Researcher: The target is the TnsA endonuclease N-terminal domain-containing protein from a Flavobacteriaceae bacterium: MKKPKFSRGEFIPKNPEKYIGTYPIIYRSSWELVLMHRCDQHPNIQKWASESIKIPYWNPYKKGAPGIPNTIYIPDFLMQYIDKNGKQHVDIVEIKPLNQTVREKARGTRNKILLSINKMKWKTAQKWCAARGYRFRIMTERDMFAQLTGTKRKKRK

The starting design is a 63-residue minibinder: QFLDLDAEFMLSMIAYFLRAIRRVASSPGASSSRSRRQLRSFRRLFRLFRRAYRRARRRERRQ

Predicted starting complex, target first:
């Protein structure tokens, strides 16, 4: 598993009362850093957290009884916000770099195993969120910041 | 909604990345591969935000 080359560092919020996650706050890409600034600054983002939610799930390629959680998934962000109609939402967000989504379409046994693991992870995360009235979202940098690139956001199929 | 970026946010990010670039470029170890990658990323984002800010200003002036 090889992520794109990126810098990492500590994010210090200007509005720490909005942050409800664990410390230190670590960004692992420049796009994460931008999203952290957006969460910190945007008036409609009421609360947010980074790498702070642990969702147990079953990875069939690890030791353990079938269907019994044997590992954890830590989503990238939790965001509590008010939409344009004044309604509150909580989103659990996984940021998936665009080149990683292209890689997932590649054939091969290893890619099939990774896709299978991701299916279990996403399915569990979606159920975990639904039980709490949250929405689980998988987003690319294009989905998040289309205005910077001048391209339209793509929706999950 | 919060993913729609306004001009004020874009300006704040321009200022942030400009300061971050200066800080990394003037620090011990600025020539390291880690620092060079970080600088490339910050400069790219600085340029993207500056471009987006100019577009947003033009839209505001059309009101």
């Amino acid at each position: 598993m090889k992520k794109p080359k990126f810098s990492r560092g500590e994010f210090i919020p200007k509005n720490p009362e909005k942050y409800i996650g664990t410390y230190p706050i670590i960004y692992r890409s420049s796009w994460e850093l931008v999203l952290m600034h957006r969460c910190d600054q945007h008036p409609n983002i009421q609360k947010w957290a980074s790498e702070s939610i642990k969702i147990p799930y079953w990875n069939p390629y690890k030791k353990g009884a079938p269907g019994i959680p044997n590992t954890i998934y830590i989503p990238d962000f939790l965001m509590q916000y008010i939409d344009k109609n004044g309604k509150q939402h909580v989103d659990i967000v996984e940021i998936k770099p665009l080149n990683q989504t292209v890689r997932e379409k590649a054939r091969g046994t290893r890619n099939k195993i990774l896709l299978s693991i991701n299916k279990m992870k996403w399915k569990t995360a979606q159920k975990w969120c639904a039980a709490r009235g949250y929405r689980f979202r998988i987003m690319t940098e294009r989905d998040m910041f289309a205005q910077l690139t001048g391209t339209k956001r793509k929706k999950r199929k | 909604q919060f993913l729609d970026l306004d001009a004020e946010f874009m300006l704040s990010m321009i200022a942030y990345f400009l300061r971050a670039i200066r800080r990394v470029a003037s620090s011990p170890g600025a020539s390291s591969s880690r620092s060079r990658r970080q600088l490339r990323s910050f400069r790219r984002l600085f340029r993207l935000f500056r471009r987006a800010y100019r577009r947003a200003r033009r839209r505001e002036r059309r009101q």

How does it sit?

Modeller: These structures and binding effects are model predictions, so experiments might show something different. The binder's N-terminal loop runs past the target's Arg38 to a strand surface that includes Met79, Tyr81 and Met139. Its first helix lies against the target helix bearing Leu33, Val34 and His37, and its second reaches the target's Ser30, Trp31 and Leu148. This is our initial template, the design each substitution is made on and compared with.

Researcher: The binder's Phe17 rests on the target's Leu33 and Val34. If we swap in Phe17 to Arg, does the binder hold on any differently?

Modeller: Yes, it is predicted to lose much of its hold, with no reliable pose. A charged side chain probably suits this hydrophobic patch poorly.

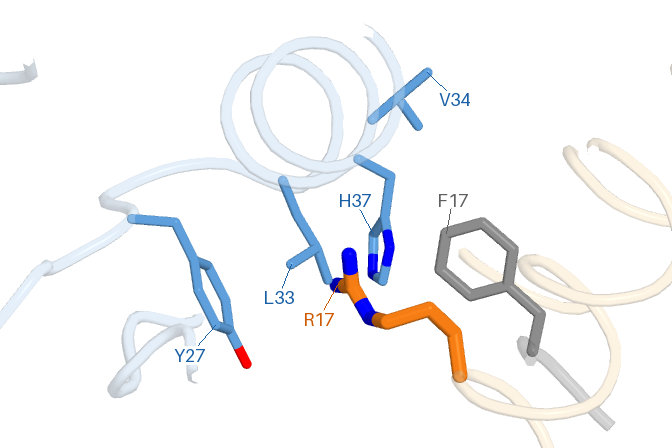
Phe17 to Arg overlaid on the template's pose near target Leu33 and Val34, with the old side chain gray, the new one orange and target residues blue. These views use one predicted model apiece and draw its polar contacts as dashes; the text counts only contacts that most of the models share.

Researcher: Binder Phe2 lies against target His42, Ile45, Met79 and Tyr81, and binder Ser12 hydrogen-bonds to target Gln41. Does Phe2 to Tyr with Ser12 to His improve binding?

Modeller: Yes, in the prediction, and this becomes the template. Tyr2 keeps most of the ring packing and adds hydrogen bonds to target Asp91 and Arg137, while His12 bonds to target His37. Binder Asp6 also gains a salt bridge to target Arg38. The new polar contacts may help, but neither substitution can be credited alone.

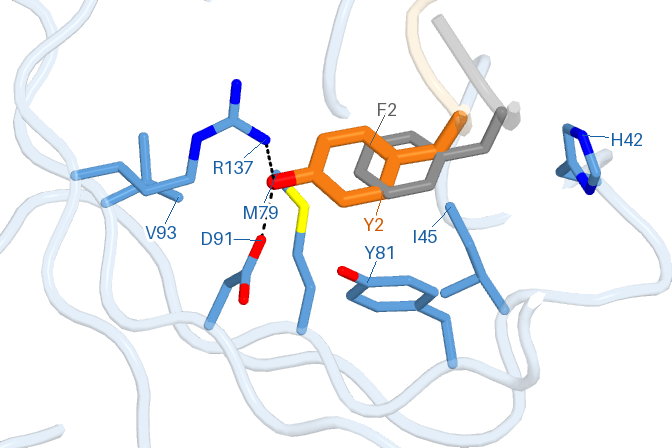
Phe2 to Tyr among target Ile45, Met79, Tyr81, Asp91 and Arg137.

Researcher: Binder Asp6 now pairs with target Arg38. If the binder carried Asp6 to Tyr, would binding get stronger?

Modeller: No, it is expected to weaken sharply, and no dependable pose emerges. Losing the charge pair could matter, as could fitting a bulky ring here.

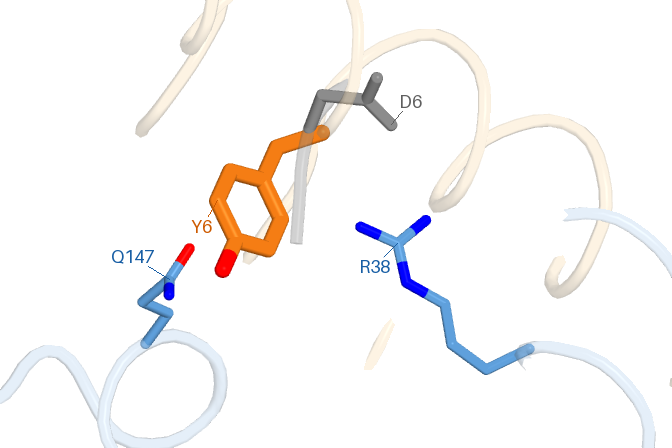
Asp6 to Tyr overlaid on the template's pose near target Arg38 and Gln147.

Researcher: Binder Ala20 has no consistent target contact. Is the Ala20 to Leu design tighter or looser than the template?

Modeller: Neither; predicted affinity is about equal. Leucine only grazes target Tyr27 and Leu33, probably burying little surface. The Asp6 salt bridge disappears without evident cost.

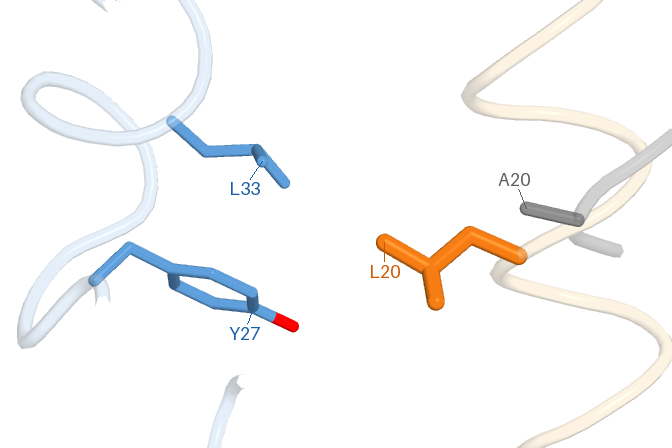
Ala20 to Leu beside target Tyr27 and Leu33.

Researcher: Binder Tyr16 leans on target Leu33 and His37. Does Tyr16 to Val favour binding or disfavour it?

Modeller: The model favours it, so Val16 joins the template. Valine keeps only the His37 contact, and binder Leu3 leaves target Met144. A smaller side chain may let the helix settle better, though the contacts don't explain the gain. The Asp6 salt bridge goes here too, so its loss alone is unlikely to explain the Tyr6 result.

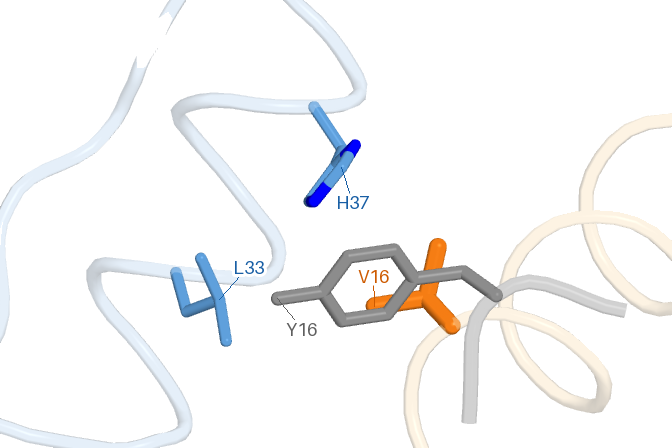
Tyr16 to Val beside target Leu33 and His37.

Researcher: Binder Gln1 brushes target Arg38, His42, Tyr81 and Asp83. Does Gln1 to Val change the hold?

Modeller: Not really; the modelled hold is much as before. Valine finds no lasting partner, suggesting that those light contacts add little.

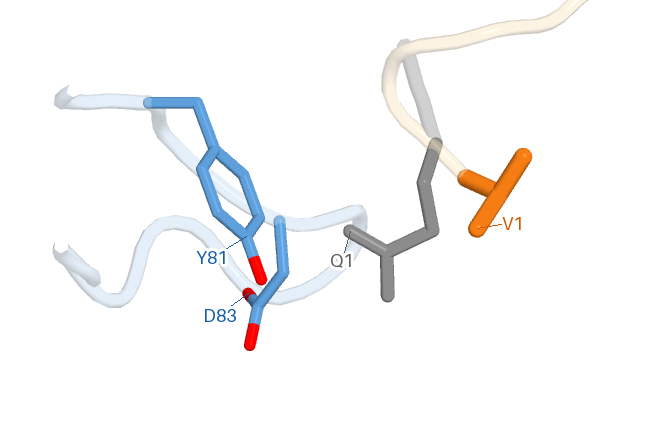
Gln1 to Val near target Tyr81 and Asp83.

Researcher: Binder Leu3 sits against target Met139, and binder Arg34 just reaches target Phe6. Does Leu3 to Asn with Arg34 to Phe improve binding?

Modeller: No, predicted binding is far worse, with no trustworthy pose. Replacing a hydrophobic contact with a polar amide is a plausible cause, but Phe34 could also be responsible.

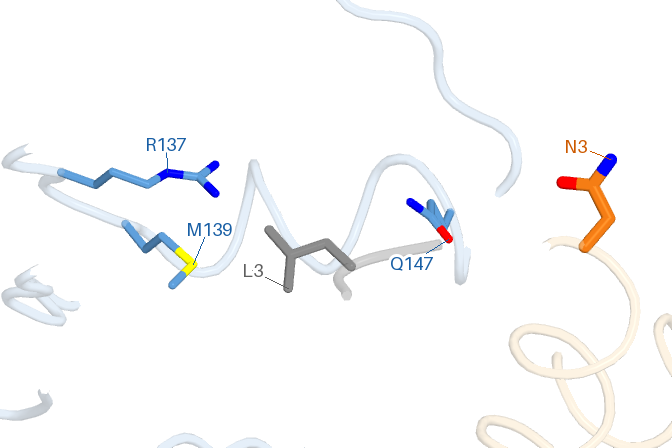
Leu3 to Asn overlaid on the template's pose near target Arg137, Met139 and Gln147.

Researcher: Binder Leu48 contacts target Phe145. Would Leu48 to Tyr strengthen binding?

Modeller: No, computed binding stays about the same. Tyrosine lies on target Leu148 instead, apparently trading one hydrophobic contact for another.

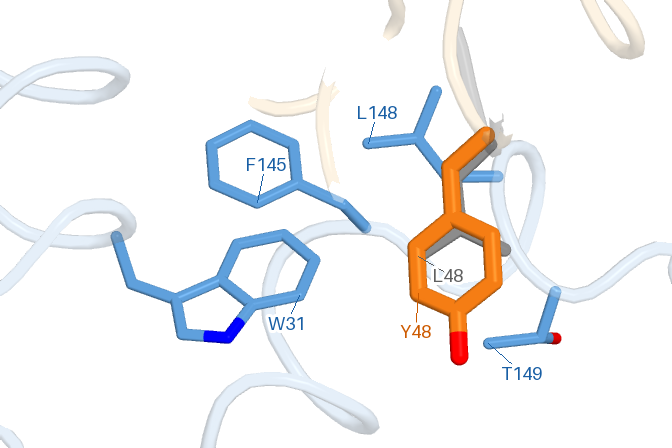
Leu48 to Tyr near target Trp31, Phe145 and Leu148.

Researcher: Binder Gln38 skims target Phe6, Ser7, Arg8 and Tyr27. Is the Gln38 to Glu design tighter or looser?

Modeller: Neither, by prediction. Glutamate forms a salt bridge with target Arg8, but water may compete well for charges on this loop, leaving little net gain.

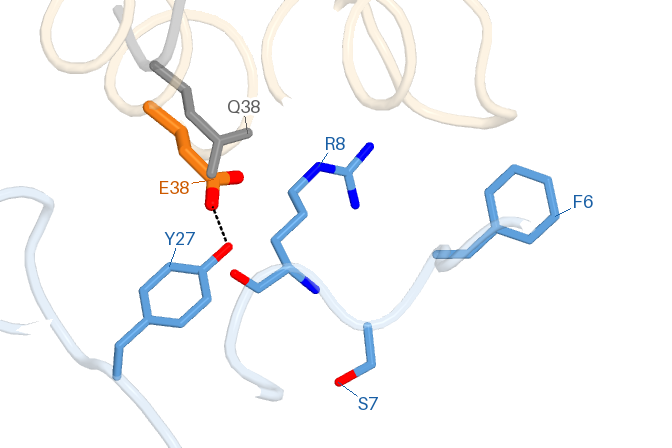
Gln38 to Glu near target Phe6, Ser7, Arg8 and Tyr27.

Researcher: Binder Asp4 hydrogen-bonds to target Gln147 and, through its backbone, to target Arg38. Binder Arg44 grazes target Trp31. Does Asp4 to Ser with Arg44 to Ala favour binding or disfavour it?

Modeller: Neither, it seems from the model. Ser4 keeps the backbone bond but loses Gln147, and Ala44 has no stable contact. Neither original side chain looks essential, although their effects could offset each other.

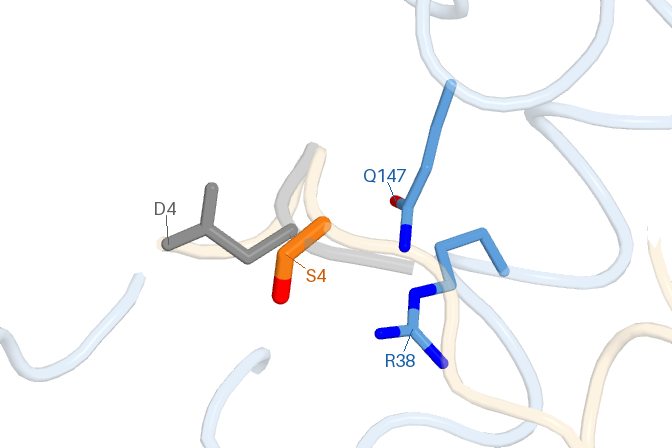
Asp4 to Ser near target Arg38 and Gln147.

Researcher: Binder Gln1 still has only light contacts around target His42 and Asp83. With Gln1 to Tyr, does the binder hold on differently?

Modeller: Yes, it is predicted to lose hold. Tyrosine lies against target His42, Asn44 and Asp83 and hydrogen-bonds to Asn44, so the contacts don't account for the loss. Since valine is tolerated, the ring's bulk may disturb the loop.

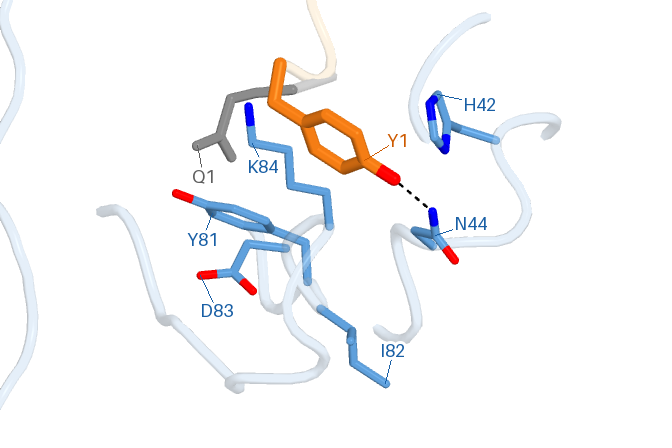
Gln1 to Tyr near target His42, Asn44 and Asp83.

Researcher: Binder Tyr2 covers the target's strand surface and bonds to its Asp91 and Arg137, while binder Phe17 now meets target Ser30 and Val34. Does Tyr2 to Asn with Phe17 to Lys improve binding?

Modeller: No, modelled binding is much worse, and the pose is uncertain. Two packed rings go at once, so the blame can't be divided, but the result resembles the earlier one with a positive charge at position 17.

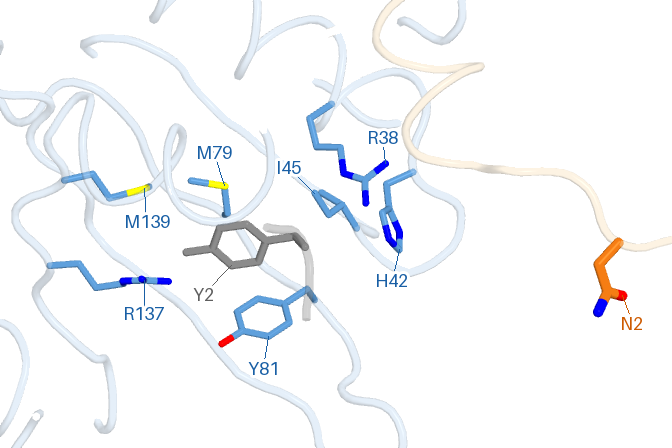
Tyr2 to Asn overlaid on the template's pose near target Ile45, Met79, Tyr81 and Arg137.

Researcher: Binder Arg44 only just meets target Trp31. Would Arg44 to Phe make binding stronger?

Modeller: No, it is expected to stay about level. Phenylalanine also merely brushes Trp31. Together with the alanine design, this suggests a peripheral, tolerant position.

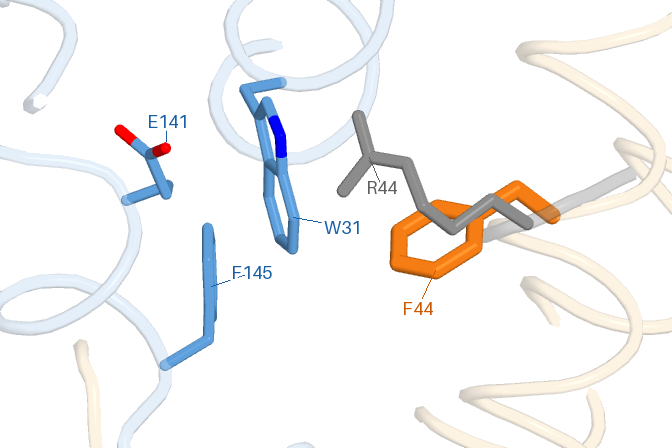
Arg44 to Phe near target Trp31, Glu141 and Phe145.

Researcher: Binder Phe9 nestles against target Val34, His37 and Arg38. Is the Phe9 to Gln design tighter or looser?

Modeller: Far looser, the model predicts. Glutamine hydrogen-bonds to Arg38 but loses the ring's packing, and binder Tyr2, Leu3 and Leu5 each lose a contact. The ring probably both anchors the first helix and helps position the loop.

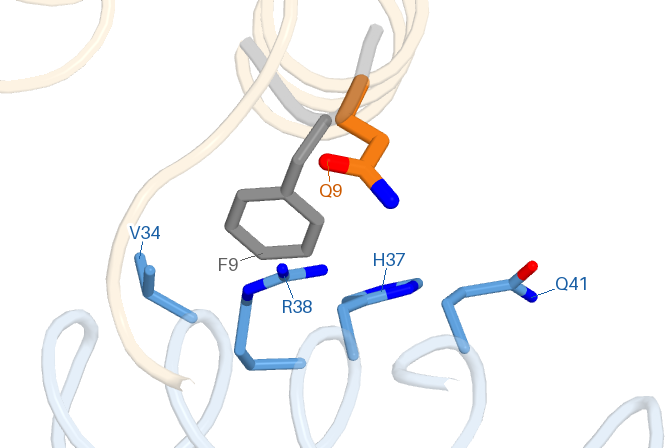
Phe9 to Gln beside target Val34, His37 and Arg38.

Researcher: Binder Ser35 has no regular partner, and binder Arg55 hydrogen-bonds to the backbone of target Thr149. Does Ser35 to Arg with Arg55 to Trp favour binding or disfavour it?

Modeller: Neither, as computed. Arg35 finds no partner either, and Trp55 only skims Thr149. The lost hydrogen bond may be minor, or offset by binder Phe42 now meeting target Tyr27.

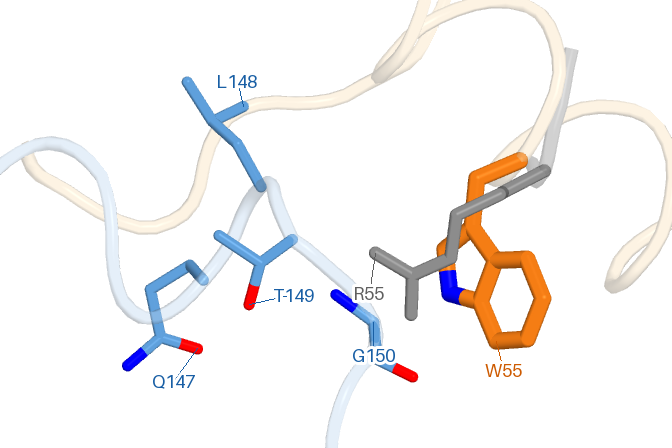
Arg55 to Trp near target Gln147, Leu148 and Thr149.

Researcher: Binder Leu5 lies against target Arg38 and Leu148, with a backbone bond to target Gln147. If we swap in Leu5 to Phe, does the hold change?

Modeller: Yes, it is predicted to hold on better, and Phe5 enters the template. The partners are unchanged, so the larger, flat ring may simply fill the space between Arg38 and Leu148 more fully.

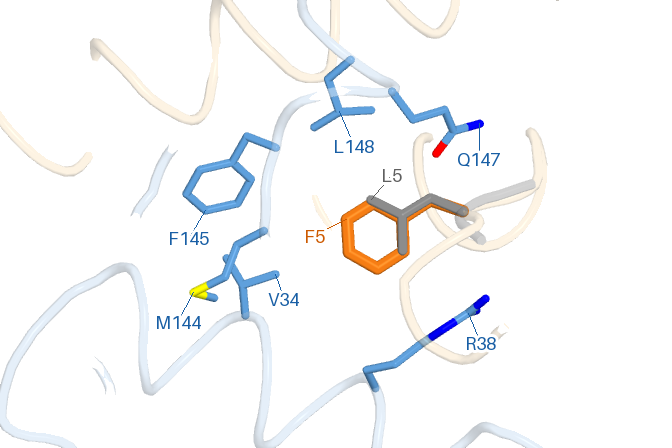
Leu5 to Phe near target Arg38, Gln147 and Leu148.

Researcher: Binder Leu45 contacts target Ser30, Trp31 and Phe145. Does Leu45 to Met improve binding?

Modeller: No, it is roughly neutral in the prediction. Methionine loses Ser30 but keeps both aromatic partners, probably because it is similarly sized and hydrophobic.

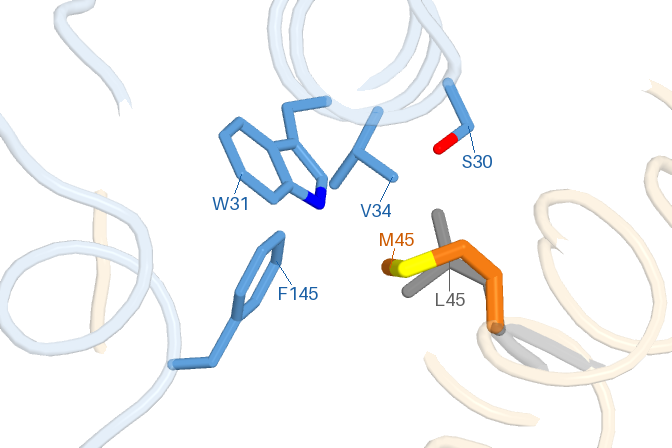
Leu45 to Met near target Ser30, Trp31 and Phe145.

Researcher: Which design is best overall?

Modeller: The template carrying Phe2 to Tyr, Leu5 to Phe, Ser12 to His and Tyr16 to Val. It has a confidently modelled interface and is predicted to bind far better than the start.

Its sequence is: QYLDFDAEFMLHMIAVFLRAIRRVASSPGASSSRSRRQLRSFRRLFRLFRRAYRRARRRERRQ

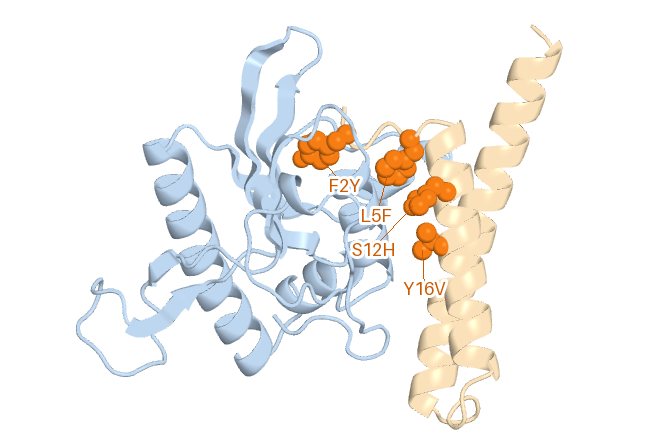
The final complex, with the target pale blue, the binder pale orange and side chains that differ from the start as orange spheres.

Researcher: What does this target want from a binder?

Modeller: The predictions favour aromatic rings at binder positions 5, 9 and 17, covering the target's Leu148, Arg38, His37 and Val34. They favour Tyr2, reaching target Asp91 and Arg137, together with His12, and valine over tyrosine at position 16. Leu3 on target Met139 is probably worth keeping. On the binder's second helix, hydrophobic residues at 45, 48 and 49 cover target Trp31, Phe145 and Leu148, with some latitude at 45 and 48.

The predictions argue against glutamine at binder position 9, positive charge at 17 and tyrosine at 1 or 6. Extra contacts at the edges, as at 20 and 38, bring no expected gain, and a new hydrogen bond does not make up for lost packing at position 9.